Designing a nanobody against ATP synthase subunit epsilon

The target is subunit epsilon of the F0F1 ATP synthase from an Omnitrophica bacterium, or possibly just one domain of it. The site is a surface made mostly of beta strands, where charged side chains lie among nonpolar and aromatic ones. The binder is a nanobody of 121 residues, numbered sequentially rather than by an antibody scheme.

Target sequence: MEPFYELKVLTPKGAVYAGQVIHALVPAEDGFIGVLANHAPYVSSSSGGRFEVRERNDHLIKFRAGAGFFEVANNQATFFTQTWEPL

Starting nanobody: EVQLVESGGGLVQAGGSLRLSCAASGRTDSTVHMGWFRQAPGKERTFVARIYLSTGKTYYADSVKGRFTISRDNAKNTVYLQMNSLKPEDTAIYYCAATVAELNSPIINYWGQGTQVTVSS

The two are predicted to dock like this:
């Protein structure tokens, strides 16, 4: 079983995504970053863009995210944003 | 806390249709998505369908795509699974699931008790 982490996406209206994820492509400050399980603690602003998630069941899901910020530590990741659109 | 109650399971002939319902009660305002999983005898529980409550976007396992449709009725906090063109391979206990997420807590998955669907040839 591949290692995974928990990812939440939060807006002012509440959570719009939650899942157990093996990889995410996250629009970070200096470009896109790939986030795997056991990632070192990391915080970055985001101007938004493509956000892709591969869940534990091999579900690939694509989104367009608004600006916000991303944090991950201890296999818990959160992306805070104003808008979140499934593609 | 969220409580989930499934209904609508039963015995149906191959090629037939069945509609499952899942009523959610309790504190449902933090629920991100609801969905259906199924477990055949001696097998692991597998994903069937999911609907995101904020957008209505749906996702399906490849094995049911085109035959099953997940939908919702937000006024009653009820999610449905319309199952058409049923096959004996669809025989399983079907579980409703809800995923709750809040800012300062882990993701929580809630499960119903399950409803049996049996498809005879």
């Amino acid at each position: 079983m591949e290692p995974f982490y928990e990812l939440k996406v939060l807006t002012p209206k509440g959570a719009v995504y939650a899942g157990q994820v093996i990889h995410a492509l996250v629009p970070a400050e200096d470009g896109f970053i790939g986030v795997l399980a056991n990632h070192a603690p990391y915080v970055s602003s985001s101007s938004g863009g493509r956000f892709e998630v591969r869940e534990r069941n091999d579900h690939l899901i694509k989104f367009r995210a608004g600006a916000g910020f991303f944090e991950v530590a201890n296999n818990q990741a959160t992306f805070f944003t104003q808008t979140w659109e499934p593609l | 806390e969220v409580q989930l109650v499934e209904s609508g399971g039963g015995l149906v002939q191959a090629g037939g249709s069945l509609r499952l319902s899942c009523a959610a009660s309790g504190r449902t305002d933090s629920t991100v998505h609801m969905g259906w999983f199924r477990q055949a005898p001696g097998k692991e529980r597998t994903f069937v369908a999911r609907i995101y409550l904020s957008t209505g976007k749906t996702y399906y396992a490849d094995s049911v795509k085109g035959r099953f449709t997940i939908s919702r009725d937000n006024a009653k906090n009820t999610v449905y699974l319309q199952m058409n063109s049923l096959k004996p391979e669809d025989t399983a206990i079907y579980y409703c699931a809800a995923t709750v997420a809040e800012l300062n807590s882990p993701i929580i998955n809630y499960w119903g008790q399950g409803t049996q669907v049996t498809v005879s040839s």

All structures here are computed, and every change in binding is a model's prediction of the interface rather than a measurement.

At the start, the nanobody's CDR1 lies against target residues Ala15 to Ala18. Its CDR2 reaches the target's Tyr17, Glu55, His59, Ile61 and Pro86, while CDR3 gathers around the target's Lys8. Each variant is made from the current lead, the best design so far, and compared with it.

1. The way I see it, Ile107→Leu is a loss for predicted binding. Ile107, in CDR3, rests against the target's Glu6, Lys8 and Ala18, and with leucine the model cannot place the nanobody reliably. The two side chains are equal in size but branch at different points, so shape may matter here as well as hydrophobicity.

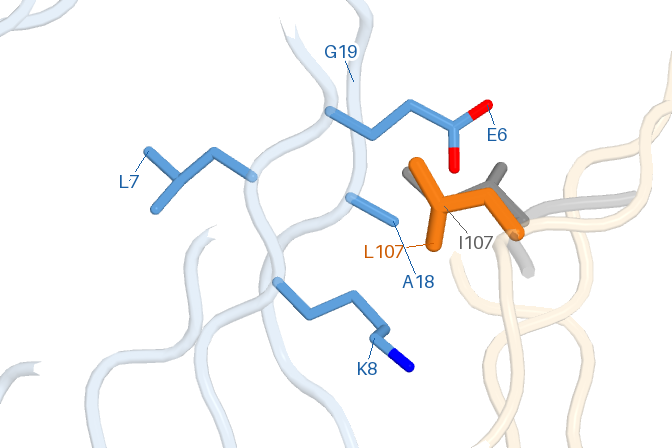
Ile107→Leu near target Glu6, Lys8 and Ala18, with the old side chain in gray, the new one in orange and target residues in blue. Dashes in these pictures mark polar contacts in a single prediction; the text counts only contacts that most of the models share.

2. Next is Pro106→Tyr, and the verdict is a weaker predicted binder. This CDR3 proline only grazes the target's Glu6, yet the variant has no dependable pose. Proline restricts the backbone, so its job may be to hold neighboring residues in position.

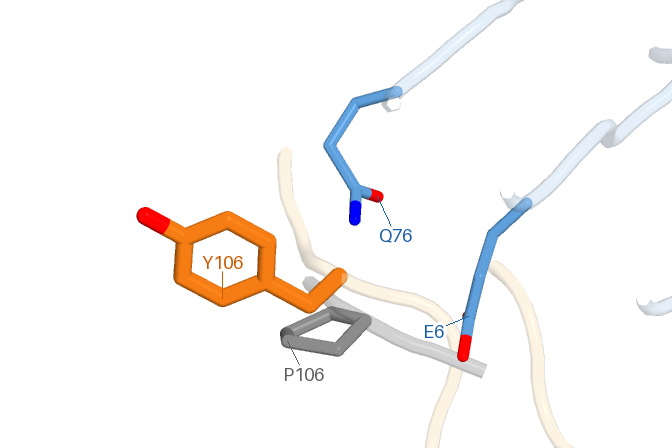
Pro106→Tyr with target Glu6 and Gln76.

3. The Asn104→Thr change seems to hurt predicted binding. Asn104, also in CDR3, has only a glancing contact with the target's Lys8, and the threonine version docks uncertainly. The contacts do not explain the loss, though asparagine adopts turn conformations that branched threonine finds difficult.

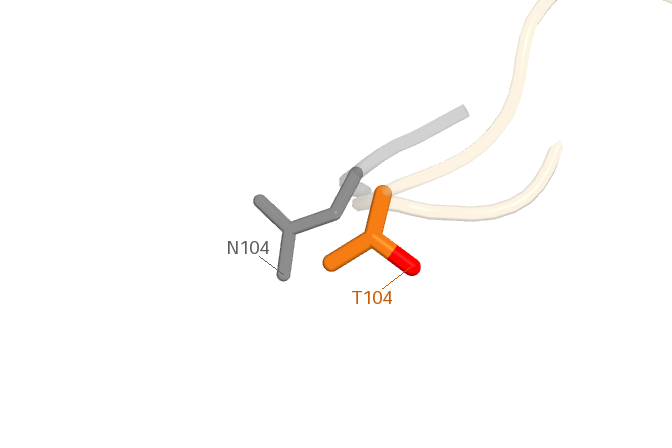
Asn104→Thr, with no target residue close enough to be drawn.

4. As I read it, Ser54→Arg is a non-event for predicted binding. In CDR2, the serine just brushes the target's Val16. Arginine makes hydrogen bonds to the backbone of target Lys13 and Ala15 and leans on Gly14. Pinning down a long, charged side chain may cost as much as those contacts return, and the mutation is not kept.

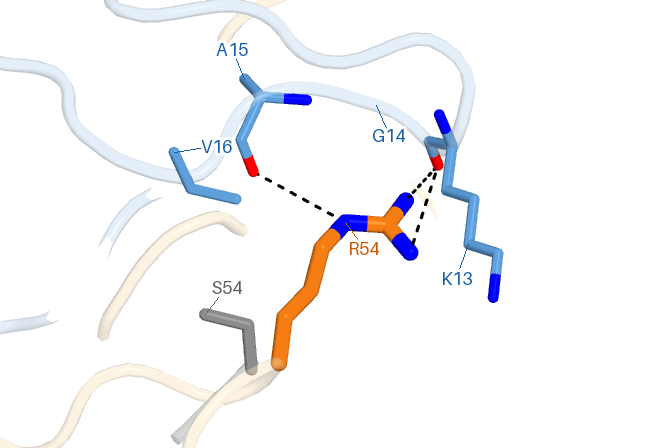
Ser54→Arg beside target Lys13, Gly14, Ala15 and Val16.

5. For Thr55→Phe, the verdict is a roughly equivalent binder in the model. The CDR2 threonine sits against the target's Pro86. An aromatic ring can pack well on proline, but this variant's pose is too uncertain to show whether it does, so the tie deserves some doubt. Threonine stays.

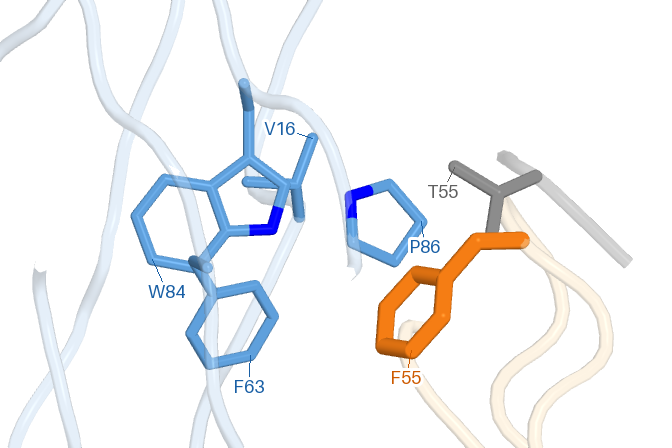
Thr55→Phe with target Val16, Phe63, Trp84 and Pro86.

6. The Val32→Met change appears to weaken computed binding. From CDR1, Val32 touches the whole target stretch of Ala15, Val16, Tyr17 and Ala18. With methionine, no convincing complex emerges. A compact side chain probably lies closer to this strand than a long, flexible one can.

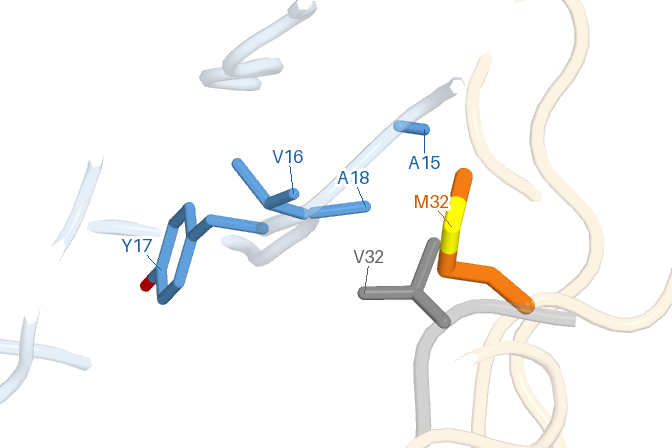
Val32→Met along target Ala15, Val16, Tyr17 and Ala18.

7. To my eye, Tyr59→Phe + Ser105→Arg is a predicted setback for binding. The nanobody's Tyr59, in CDR2, packs against target His59 and Ile61, while Ser105 in CDR3 has a backbone hydrogen bond with target Lys8. The double mutant cannot be placed with confidence, and this result alone does not say which mutation is responsible.

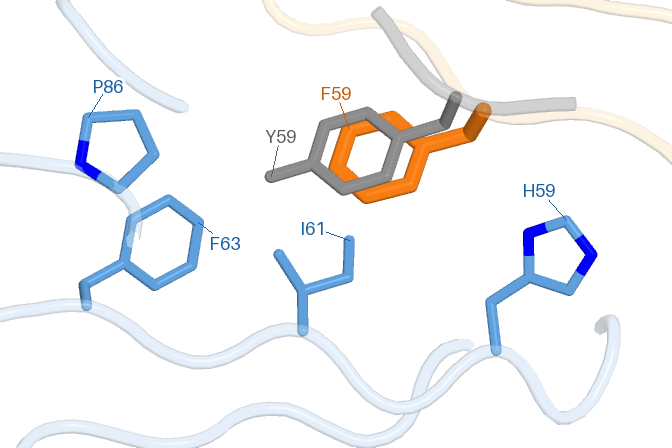
The Tyr59→Phe mutation with target His59, Ile61, Phe63 and Pro86.

8. Tyr59→Phe on its own also comes out as an impaired binder in the prediction. The ring that met target His59 and Ile61 remains, but removing its hydroxyl is enough to leave the pose in doubt. No hydrogen bond from that hydroxyl is evident, so the contacts give no clear reason. A polar tip may simply suit this spot.

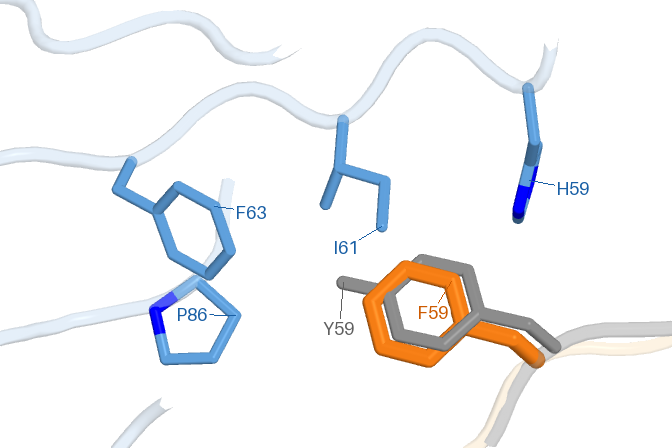
Tyr59→Phe alone, with target His59, Ile61, Phe63 and Pro86.

9. The Leu103→Phe + Pro106→Leu pair seems to lower predicted binding. In CDR3, Leu103 combines a backbone hydrogen bond to target Lys8 with nonpolar packing on Leu10 and Phe80, while Pro106 hardly reaches Glu6. The variant has no trustworthy binding mode. Crowding by the ring and loss of the proline's stiffness are both plausible, and cannot be separated here.

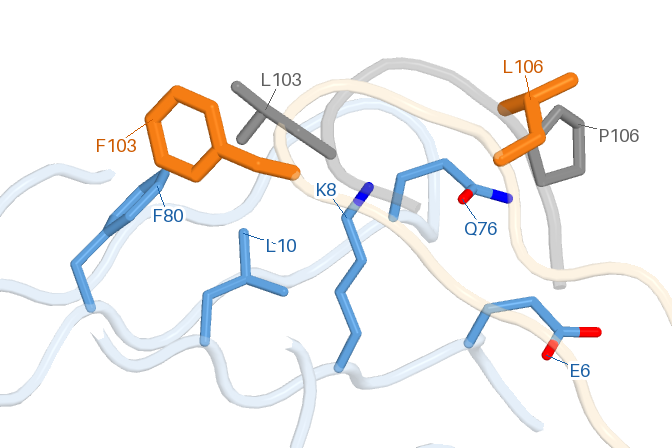
Leu103→Phe + Pro106→Leu with target Glu6, Lys8, Leu10 and Phe80.

10. The way I see it, Tyr52→Ile + Lys57→Tyr is a gain for predicted binding, and it becomes the current lead. In CDR2, position 52 moves its contact from target Tyr17 to Val16, and position 57 keeps target Pro86 while adding Glu85. Elsewhere, nanobody Thr99 gains target Ala18, while nanobody Val32, Thr55 and Ala101 lose Ala18, Pro86 and Lys8 respectively. Isoleucine against valine and a ring against proline are both sensible matches, but the credit belongs to the pair.

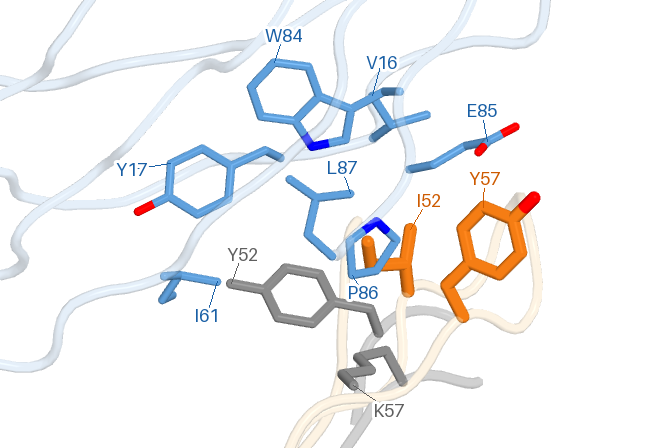
Tyr52→Ile + Lys57→Tyr with target Val16, Tyr17, Trp84, Glu85 and Pro86.

11. For His33→Phe, the verdict is a greatly improved predicted binder, which takes over as the current lead. This CDR1 position trades a hydrogen bond to the backbone of target Ala18 for packing on Tyr17 and Ala18. Nanobody Val32 regains Ala18, Ile52 reaches target Trp84 and Ser54 meets Gly14, although Tyr57 lets go of Glu85. Covering this patch with a nonpolar ring is apparently worth more than the hydrogen bond, and may seat the neighboring loop better too.

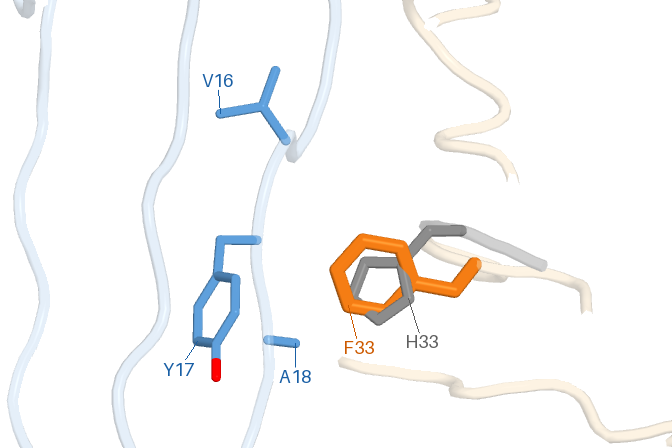
His33→Phe against target Val16, Tyr17 and Ala18.

12. The Ala101→Thr change looks harmful to predicted binding. In the current lead, this CDR3 alanine is back against the target's Lys8. Threonine keeps that contact and adds a hydrogen bond to the lysine, but nanobody Ile107 loses a backbone hydrogen bond with target Glu6. The extra bulk may nudge the loop out of its best alignment.

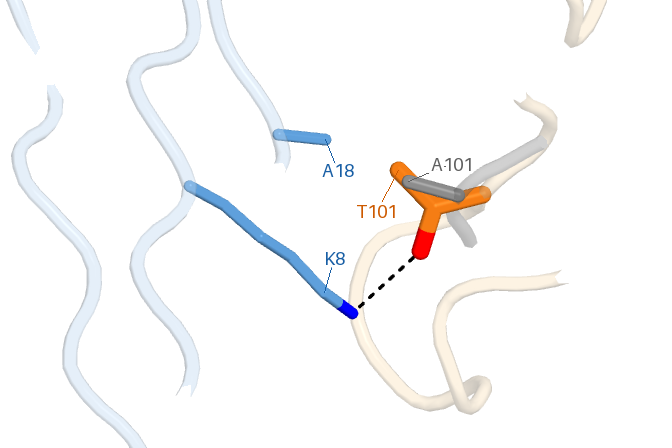
Ala101→Thr with target Lys8 and Ala18.

13. I read Tyr57→Phe as a loss for computed binding. The CDR2 tyrosine now lies on target Trp84 and Pro86, whereas phenylalanine touches Glu85 and Pro86 and misses the tryptophan. An aromatic ring alone is not enough, and the hydroxyl may help keep it in the position that reaches Trp84.

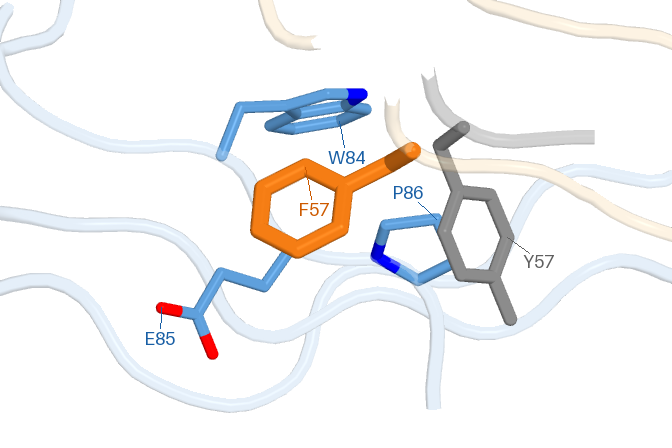
Tyr57→Phe beside target Trp84, Glu85 and Pro86.

14. With Arg50→Met + Ser105→Arg, the verdict is a severely impaired predicted binder. Arg50, in CDR2, forms a salt bridge with target Glu55, and Ser105 has its backbone bond to target Lys8. The model finds no reliable way to dock the variant. Methionine cannot replace the charge, which makes position 50 the natural suspect, though two things have changed at once.

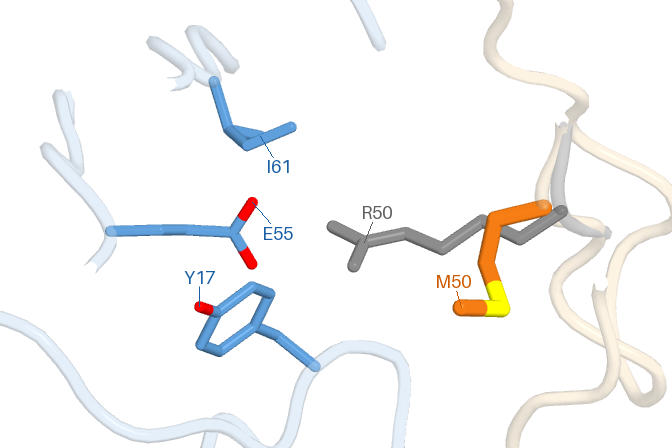
Arg50→Met near target Tyr17, Glu55 and Ile61, with the variant laid onto the earlier design's pose.

15. The Ile52→Leu + Tyr59→Trp combination seems to reduce predicted binding. Leucine keeps isoleucine's contacts with target Val16 and Trp84, while nanobody position 59 switches from target Ile61 to Trp84. Nanobody Val32 also loses Ala18, and Ser54 loses both Gly14 and a hydrogen bond to the Ala15 backbone. The pair may shift CDR2 on the surface, but neither mutation can be blamed alone.

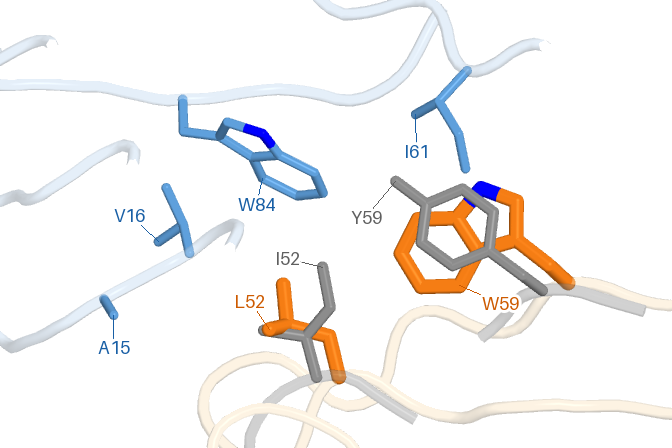
Ile52→Leu + Tyr59→Trp with target Ala15, Val16, Ile61 and Trp84.

16. As I see it, Arg50→Ile is a large loss for predicted binding. This single mutation removes the salt bridge to target Glu55, and the pose becomes unreliable. Both variants with a nonpolar side chain here fare very badly, which suggests that the glutamate needs a positively charged partner long enough to reach it.

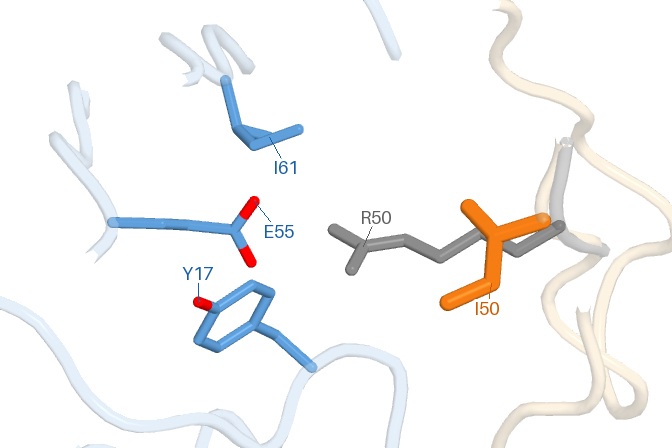
Arg50→Ile near target Tyr17, Glu55 and Ile61, with the variant laid onto the earlier design's pose.

17. For Ser54→Val, the verdict is a stronger predicted binder, and it becomes the current lead. Serine touched target Gly14 and bonded to the Ala15 backbone. Valine gives up that bond and packs on both Lys13 and Gly14, while nanobody Thr99 drifts off target Ala18. Arginine brought no benefit here in an earlier background, so compact nonpolar packing seems to suit this spot better than hydrogen bonding.

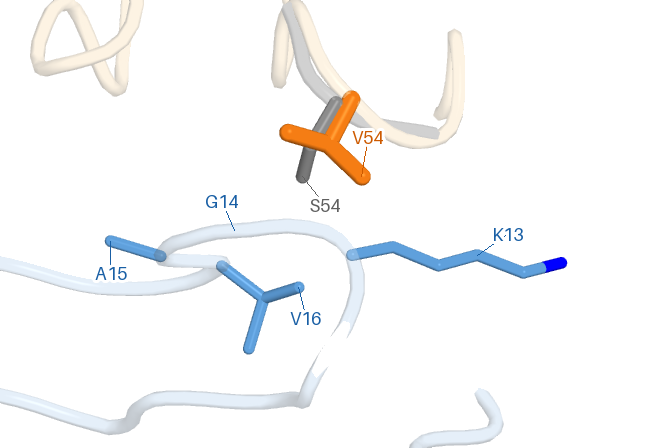
Ser54→Val beside target Lys13, Gly14, Ala15 and Val16.

18. The Leu53→Trp change seems to do nothing for predicted binding. Neither side chain at this CDR2 position holds a steady contact with the target. Nanobody Leu103 picks up target Leu10, but Val54 loses Lys13, Ala101 loses Lys8, and Ile107 loses its backbone bond to Glu6. The added bulk has no apparent partner, and leucine stays.

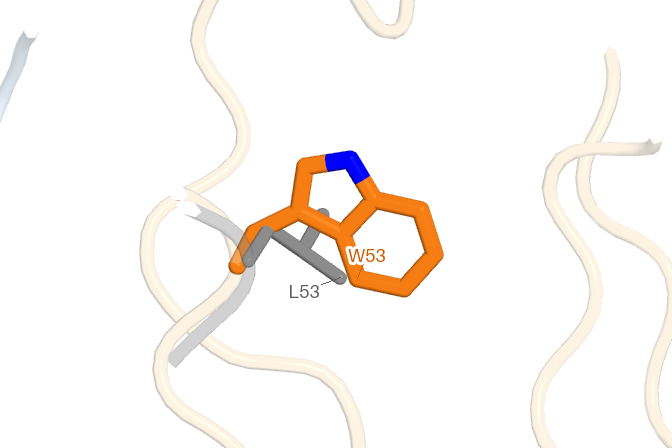
Leu53→Trp, with no target residue near enough to be drawn.

19. To my eye, Ser105→Arg alone is neutral for predicted binding, so it is not adopted. Its hydrogen bond with target Lys8 survives, as a backbone interaction can when the side chain changes, though nanobody Leu103 loses its own bond to that lysine. This tolerance suggests that the earlier pairs containing Ser105→Arg suffered mainly from their other mutation, although their backgrounds differed.

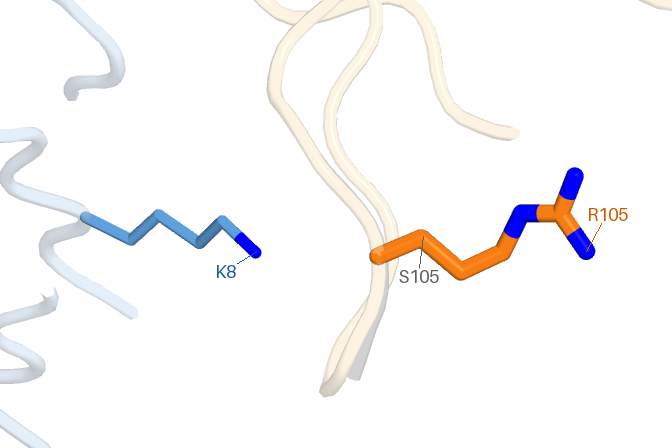
Ser105→Arg with target Lys8.

The best design overall is variant 17, which carries His33→Phe + Tyr52→Ile + Ser54→Val + Lys57→Tyr. It is predicted to bind far better than the starting nanobody, and its interface is modelled with confidence.

Final nanobody: EVQLVESGGGLVQAGGSLRLSCAASGRTDSTVFMGWFRQAPGKERTFVARIILVTGYTYYADSVKGRFTISRDNAKNTVYLQMNSLKPEDTAIYYCAATVAELNSPIINYWGQGTQVTVSS

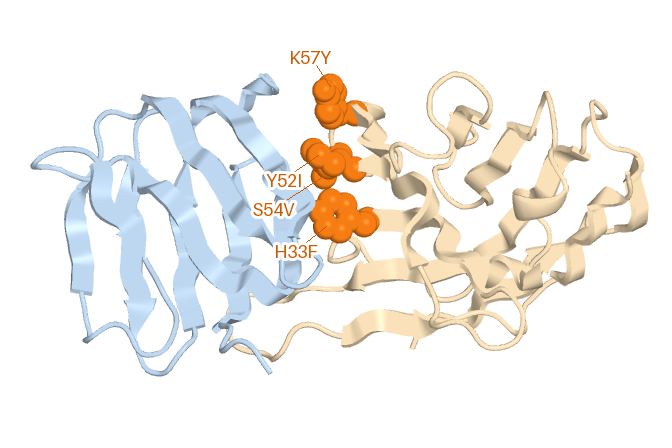
The whole final complex, with the target in pale blue, the nanobody in pale orange and the side chains that differ from the start as orange spheres.

So what does this target want? The predictions favor close nonpolar packing from target Lys13 to Ala18. The nanobody supplies it with compact Val32 along the strand, aromatic Phe33 on Tyr17, Ile52 between Val16 and Trp84, and Val54 on Lys13 and Gly14. Beside this patch, the predictions prefer tyrosine to phenylalanine at both nanobody position 57, on target Trp84 and Pro86, and position 59, on target Ile61. Nanobody Thr55 adds a contact with Trp84, and framework Phe47 rests on target His59. Arg50 should stay to pair with target Glu55.

In CDR3, the predictions favor the original loop. Glu102, Leu103 and Ser105 make backbone hydrogen bonds with target Lys8, and Ile107 makes one with Glu6. Small Ala101 packs on Lys8, Leu103 on Phe80, and Ile107 on Glu6, Lys8, Ala18 and Gly19. Asn104 and Pro106 appear worth keeping despite their minimal contact.

Above all, the predictions argue against putting a nonpolar residue at nanobody position 50. They also discourage longer or bulkier side chains at 32 and 101, and chasing side-chain hydrogen bonds where a well-fitted nonpolar group can cover the surface instead.